# Mutating a nanobody against thioredoxin from Chlamydiia

The target, thioredoxin from Chlamydiia: MAESELIEQLDDGNFASFINEGVVLVDFFAEWCGPCRMLGPILKQVAEEMQGKARIAQVDIDKAQEVTAKEEIASVPTLVLYKNGEEINRIVGLKDADALSRLISSAL

The starting nanobody, numbered sequentially along its chain: QVQLQESGGGLVQAGGSLRLSCAASGRTFSDYDMGWFRQAPGKEREFVAAVDWDGSTTYNADSVKGRFTISRDNAKNTVSLQMNSLKPEDTAVYYCAAADRSEDGSHLTLYWGQGTQVTVSS

Predicted starting complex, target first:
Amino acid sequence: MAESELIEQLDDGNFASFINEGVVLVDFFAEWCGPCRMLGPILKQVAEEMQGKARIAQVDIDKAQEVTAKEEIASVPTLVLYKNGEEINRIVGLKDADALSRLISSAL
Amino acid sequence: QVQLQESGGGLVQAGGSLRLSCAASGRTFSDYDMGWFRQAPGKEREFVAAVDWDGSTTYNADSVKGRFTISRDNAKNTVSLQMNSLKPEDTAVYYCAAADRSEDGSHLTLYWGQGTQVTVSS
């Protein structure tokens, strides 16, 4: 998990409204997942780089079970890129900051 | 694609014991870290215990430490949860979970059982 004021923590109640506008990268994670913990610092770096361009958020699959099921998340971490509420890409697994920045930039 | 089936749930009085079992099929069991989670009505799913693929390391949530013991039997493709000194707050649906680590270690693929009800009466 990533602790940053730039990274919004989403649940079943606020997910849909948060992803509805702009470019949003959502990290689906679990607290017990080692690769997920490694992604935290990378997301902080990407969130700083993308400030004003795209938003970064996280969903804890154990807390947001309805969203997790609806988005068909079977692996953690899974990163889903949304543009104006529509999923436009997803990647599974730990990625470095350059890979995530390129992914987000492709939607800007 | 591992398939998981829990058993051993039921009704028990506070202070009593139960042993949950989870049978795995479909894939090589020793590929998975195994765990137990629980969910009470109106609450978030909660981690209970985990054991690594070879059984060498176990983890317990603080709320069950000293009372619950996870174990696995790779020859029988089972993971078990021995629950002692049960309390009403342990009442929940208990889920067996398997985590398959990808070859490059970048992610975990998750498989869940159907759950078994444990009810602890006061």

All structures and outcomes here are computed, and none has been checked by experiment.

## Variant 1: Leu110Ile

What happens when Leu110, in the nanobody's CDR3 loop, becomes isoleucine?

Prediction: Binding is predicted to be stronger, and Leu110Ile joins the parent, the best design so far. Either residue rests against target Trp32 and forms a backbone hydrogen bond with target Ala74. Isoleucine branches closer to the backbone, which may favor an extended conformation suited to that bond.

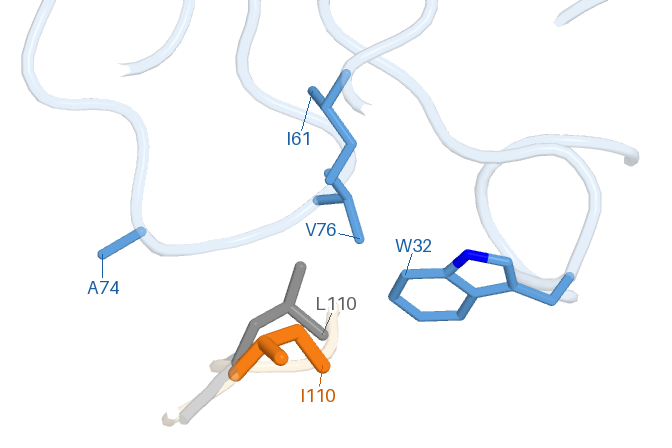
Leu110Ile near target Trp32, Ile61, Ala74 and Val76, with the old side chain gray, the new one orange and target residues blue. These views use one predicted model apiece and draw its polar contacts as dashes; the description keeps to bonds found in a majority of the models.

## Variant 2: His107Tyr

How does tyrosine compare with histidine at CDR3 position 107?

Prediction: The mutation brings a large predicted loss, so the parent stands. His107 lies against target Val92 and Gly93. The tyrosine variant has no reliable modelled pose, leaving the cause unclear.

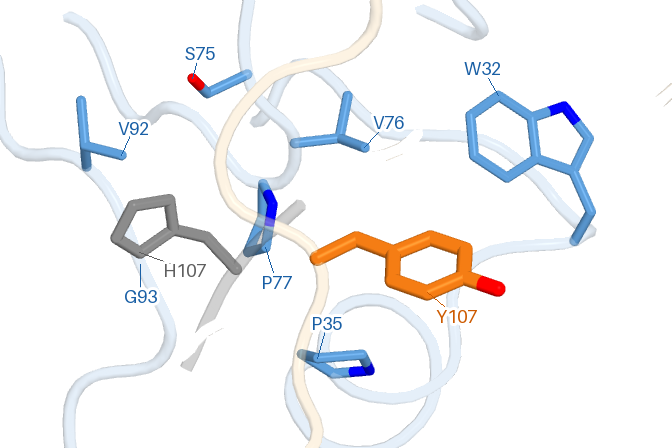
His107Tyr overlaid on the parent's pose, near target Ser75, Val92 and Gly93.

## Variant 3: Leu108Ile

What does isoleucine do in place of Leu108 in CDR3?

Prediction: Predicted affinity is higher, and Leu108Ile is carried forward. Both side chains contact target Trp32 and Cys33, part of thioredoxin's active-site motif, while the backbone hydrogen bonds to target Val76. With the partners unchanged, the gain may reflect a better hydrophobic fit or a steadier backbone.

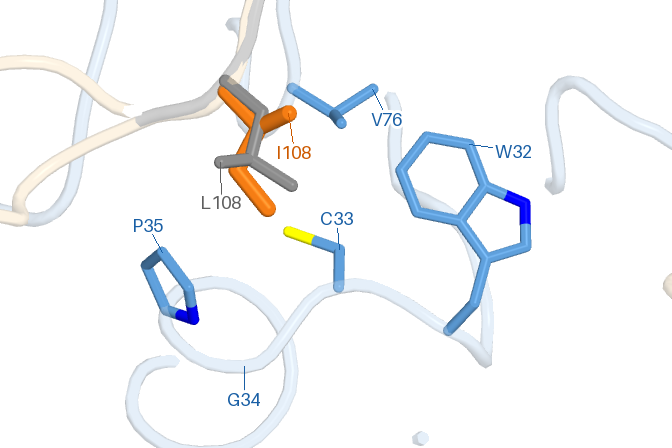
Leu108Ile beside target Trp32, Cys33 and Val76.

## Variant 4: Ala99Phe

What follows from enlarging CDR3 residue Ala99 to phenylalanine?

Prediction: This is a predicted gain, and the variant becomes the parent. Alanine makes no consistent contact with the target, whereas phenylalanine reaches target Trp32. Binder Ile110 also picks up contact with target Ser75. The new ring plausibly completes a nonpolar enclosure around the tryptophan.

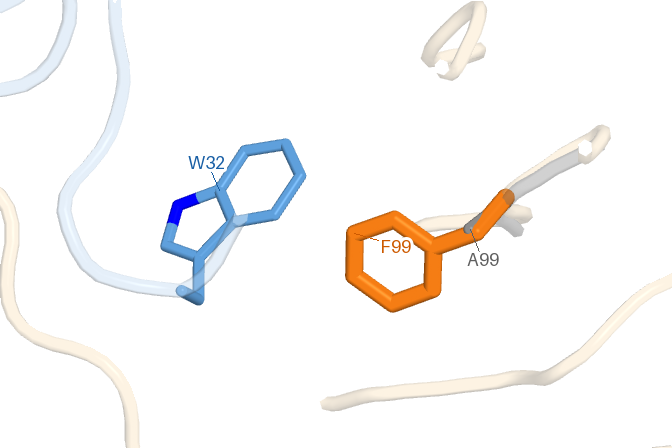
Ala99Phe with target Trp32.

## Variant 5: Thr109Ser

Does it matter whether CDR3 position 109 is threonine or serine?

Prediction: Serine is predicted to be deleterious, so Thr109 stays. Both residues hydrogen bond to target Ser75, so that bond does not explain the difference. Threonine's extra methyl group may help hold this stretch of the loop in shape.

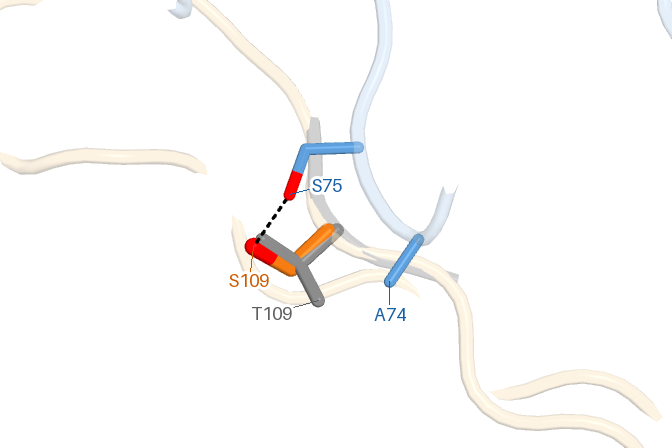
Thr109Ser next to target Ala74 and Ser75.

## Variant 6: Phe99Asp

How does the design respond to aspartate at position 99?

Prediction: Predicted binding is much weaker, and Phe99 is retained. Aspartate still touches target Trp32, but binder Ser106 no longer packs against target Leu94, nor binder Ile110 against target Ser75. A small charged group is probably a poor substitute for a nonpolar ring here.

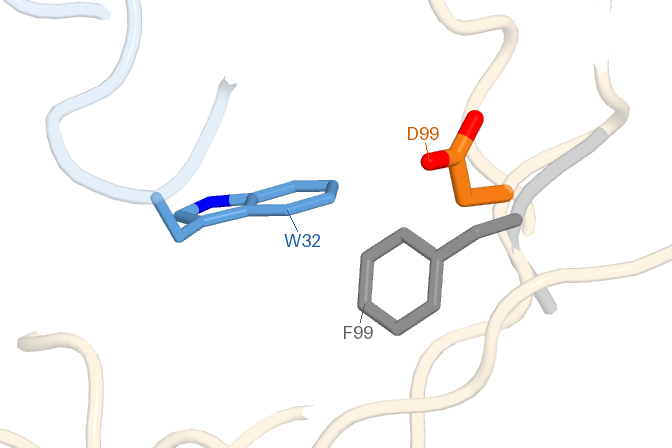
Phe99Asp alongside target Trp32.

## Variant 7: Gly105Leu

What is the effect of giving CDR3 residue Gly105 a leucine side chain?

Prediction: The mutation is predicted to be neutral and is not adopted. Glycine only grazes target Pro35, and leucine does the same. The added hydrophobic bulk apparently finds little to pack against.

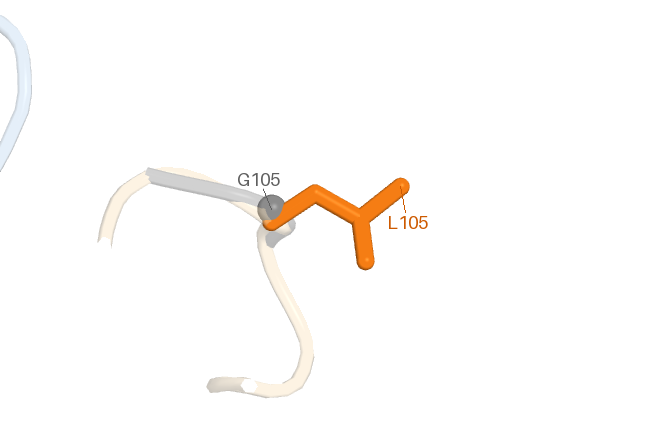
Gly105Leu, with no target residue near enough to be drawn.

## Variant 8: Ser106Pro

What happens with proline in place of Ser106 in CDR3?

Prediction: Predicted affinity is far lower, so serine remains. Ser106 sits against target Gly93 and Leu94 and forms a backbone hydrogen bond with Leu94. No dependable pose emerges for the variant. Proline restricts the backbone and lacks an amide hydrogen, either of which could disturb this close pairing.

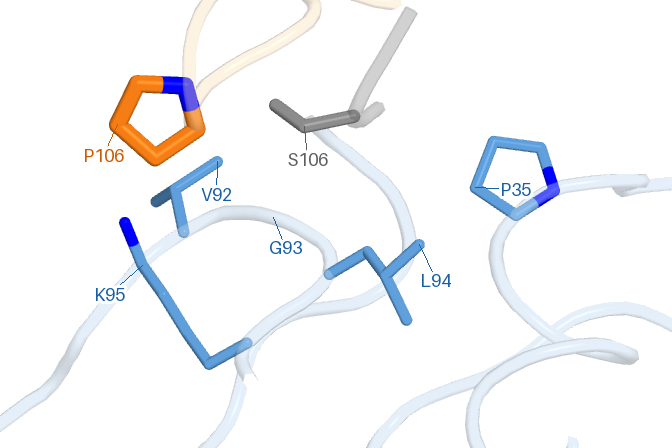
Ser106Pro superimposed on the parent's pose, near target Gly93 and Leu94.

## Variant 9: Phe99Trp

How does tryptophan fare at position 99?

Prediction: The result is a large predicted loss, and the parent is unchanged. Trp99 still contacts target Trp32, but the nanobody shifts. Binder Phe47 gains contact with target Trp32, and binder Ile108 with target Val76. Meanwhile, the framework loses hydrogen bonds from Gln39 to target Gln65 and from Arg45 to the backbone of target Ile61, along with Glu44's packing against target Lys63. The larger ring seems to fit only at the framework's expense.

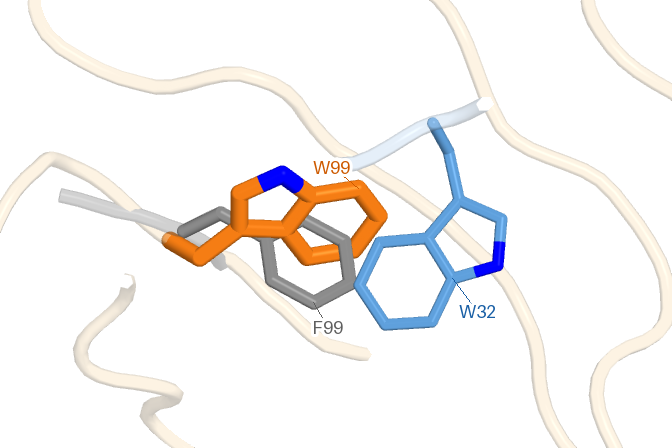
Phe99Trp near target Trp32, with the parent nanobody laid onto the variant's pose.

## Variant 10: Ser106Ile

What does isoleucine do at position 106?

Prediction: It is predicted to be strongly deleterious and is dropped. Like serine, it contacts target Gly93 and Leu94 and keeps the backbone bond to Leu94. Elsewhere, binder Arg45 loses its backbone hydrogen bond with target Asp62, and binder Ile110 loses contact with target Ser75. Extra bulk, or the missing hydroxyl, may alter how the nanobody sits.

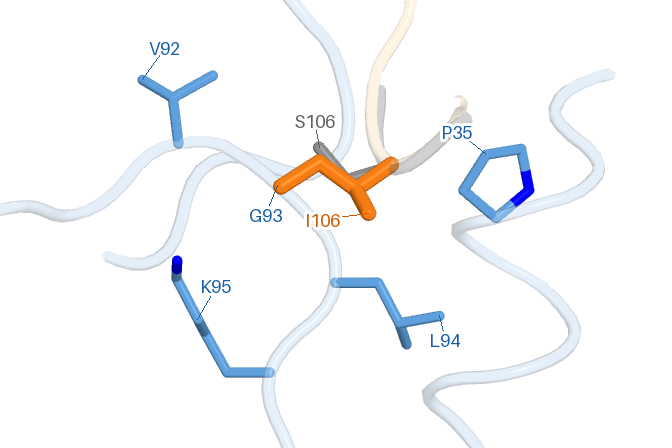
Ser106Ile beside target Pro35, Gly93 and Leu94.

## Variant 11: Ile108Lys

How does lysine compare with isoleucine at position 108?

Prediction: Binding is predicted to be far weaker, so Ile108 stays. Isoleucine nestles against target Trp32 and Cys33 and pairs its backbone with target Val76, while the lysine variant cannot be placed with confidence. Burying a charge in this nonpolar patch is probably costly.

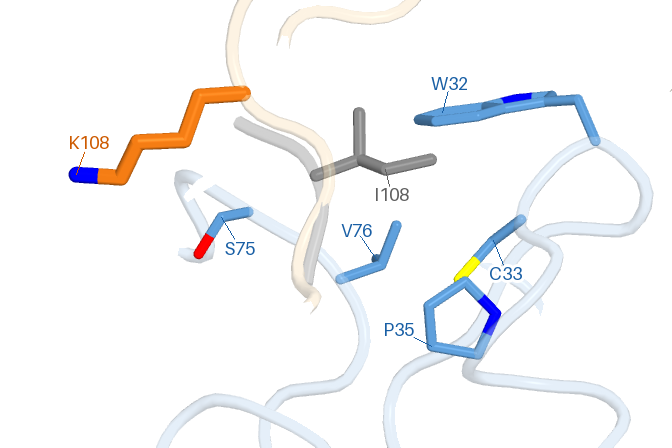
Ile108Lys near target Trp32, Cys33 and Val76.

## Variant 12: Ser106Tyr

What follows from placing tyrosine at position 106?

Prediction: Predicted affinity is much lower, and Ser106 is kept. Contact with target Gly93 and Leu94 persists, as does the backbone bond to Leu94, so the contacts do not explain the loss. Together, the proline, isoleucine and tyrosine results suggest that this position suits a small, polar residue.

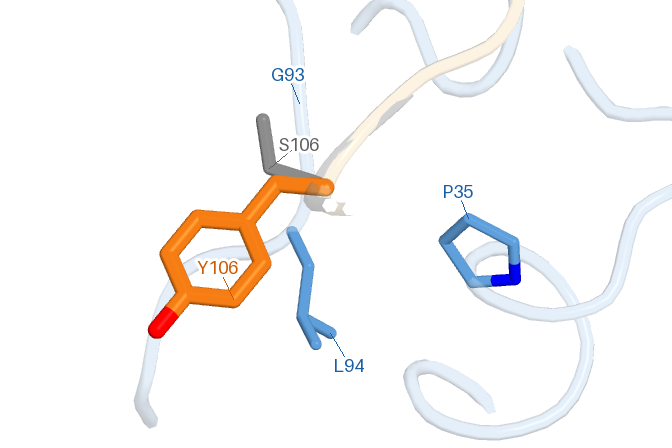
Ser106Tyr with target Pro35, Gly93 and Leu94.

## Variant 13: Arg101Leu

What happens when CDR3 residue Arg101 becomes leucine?

Prediction: There is a large predicted loss, so arginine remains. Neither residue touches the target consistently, and the contacts offer no explanation. Arginine might help maintain the shape of CDR3.

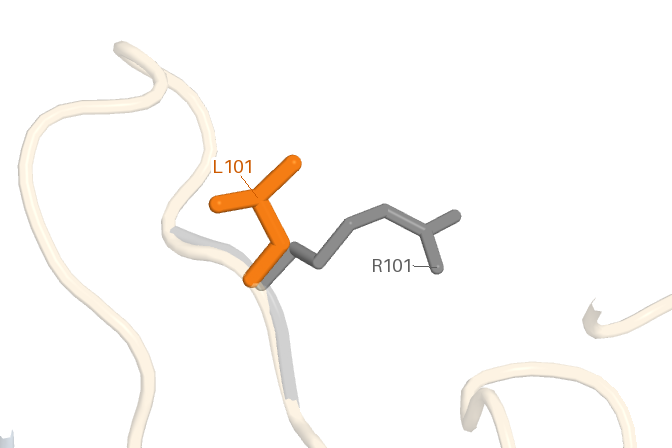
Arg101Leu, with no target residue within drawing range.

## Variant 14: Phe99Tyr

What is the effect of adding a hydroxyl to the ring of Phe99?

Prediction: Tyrosine makes predicted binding much weaker and is not kept. It loses phenylalanine's steady contact with target Trp32. Binder Arg45 also loses its hydrogen bonds to the backbones of target Ile61 and Asp62, and its packing against target Gln65. Position 99 appears to favor a nonpolar side chain long enough to reach Trp32 but no larger than phenylalanine.

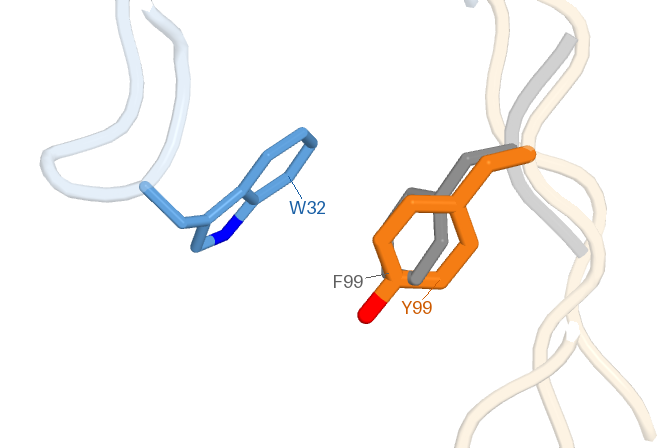
Phe99Tyr next to target Trp32.

## Variant 15: Gly105Ser

How does serine behave at position 105?

Prediction: Predicted affinity is essentially unchanged, and the parent keeps glycine. Both residues merely brush target Pro35. Since leucine is also neutral, this position probably lies at a tolerant edge of the interface.

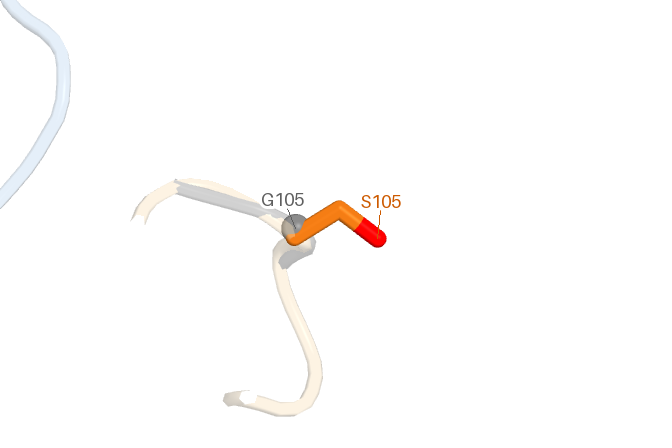
Gly105Ser, with no target residue close enough to show.

## Variant 16: His107Tyr

What does His107Tyr do in the present parent?

Prediction: Here it is predicted to be beneficial, and it is adopted. Tyrosine keeps histidine's contacts with target Val92 and Gly93 and also reaches target Ser75. The same mutation gave a large predicted loss in variant 2, before the parent acquired Leu108Ile and Ala99Phe. Those mutations may settle the loop enough to accommodate the longer side chain, though neither is tested separately for this effect.

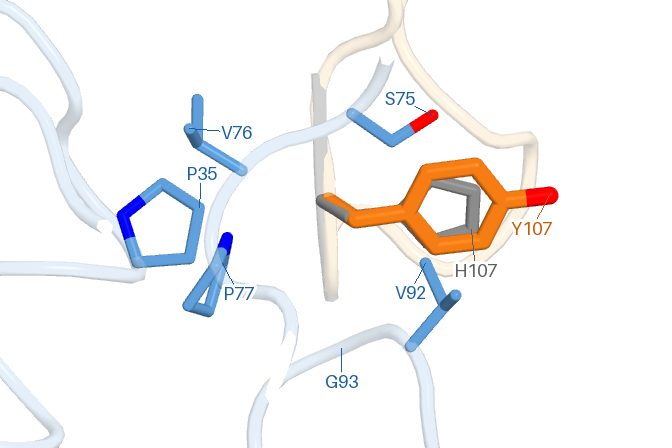
His107Tyr near target Ser75, Val92 and Gly93.

## Variant 17: Thr57Ile

What happens when Thr57, in CDR2, becomes isoleucine?

Prediction: The mutation is predicted to be highly deleterious, and Thr57 stays. Threonine has no consistent contact with the target, and the variant yields no trustworthy pose. The contacts leave this result unexplained.

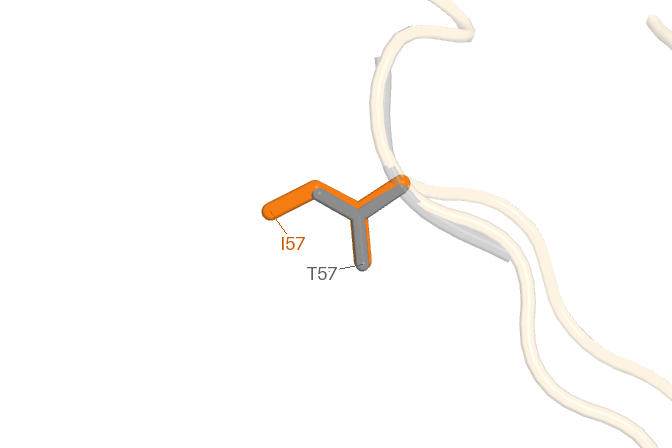
Thr57Ile overlaid on the parent's pose, with no target residue near enough to appear.

## The resulting design

The best design overall is variant 16, which carries Ala99Phe, His107Tyr, Leu108Ile and Leu110Ile. Its interface is modelled with confidence, and its predicted binding is much stronger than that of the starting nanobody.

Its sequence: QVQLQESGGGLVQAGGSLRLSCAASGRTFSDYDMGWFRQAPGKEREFVAAVDWDGSTTYNADSVKGRFTISRDNAKNTVSLQMNSLKPEDTAVYYCAAFDRSEDGSYITIYWGQGTQVTVSS

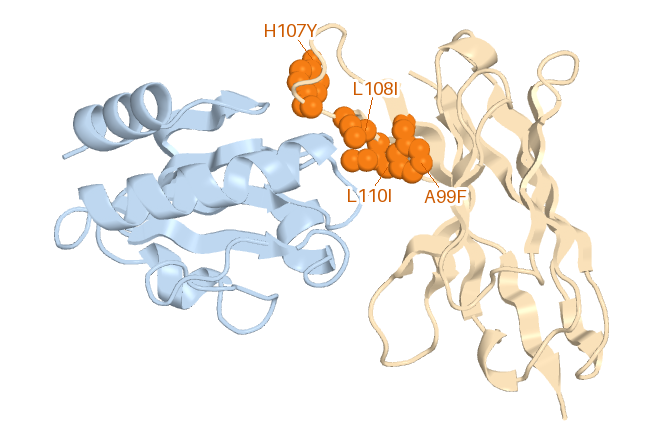
The whole final complex, with the target pale blue, the nanobody pale orange and side chains that differ from the start as orange spheres.

## What this target wants from a binder

The predictions favor a closely fitted nonpolar cluster around target Trp32, formed by binder Phe37, Phe99, Ile108 and Ile110. Phenylalanine is the best residue tried at 99, and isoleucine is preferred to leucine at 108 and 110.

They also favor a CDR3 that pairs its backbone with target loops, through binder positions 106, 108 and 110 to target Leu94, Val76 and Ala74 respectively. Along this stretch, small, polar serine suits 106, and threonine suits 109, opposite target Ser75. Tyrosine at 107 spans target Ser75, Val92 and Gly93, but is favored only in the parent that already has Phe99 and Ile108.

Framework residues Gln39, Glu44 and Arg45 hold a polar patch spanning target Ile61, Asp62, Lys63 and Gln65, including a salt bridge between Arg45 and Asp62. They are not mutated here, but several large predicted losses coincide with broken contacts in this patch.

The predictions argue against charge at 99 or 108, rings larger than phenylalanine at 99, and proline or bulky residues at 106. Position 105 tolerates both substitutions tried without benefit. Arg101 and Thr57 are best left in place, since hydrophobic replacements bring large predicted losses even though neither residue steadily touches the target.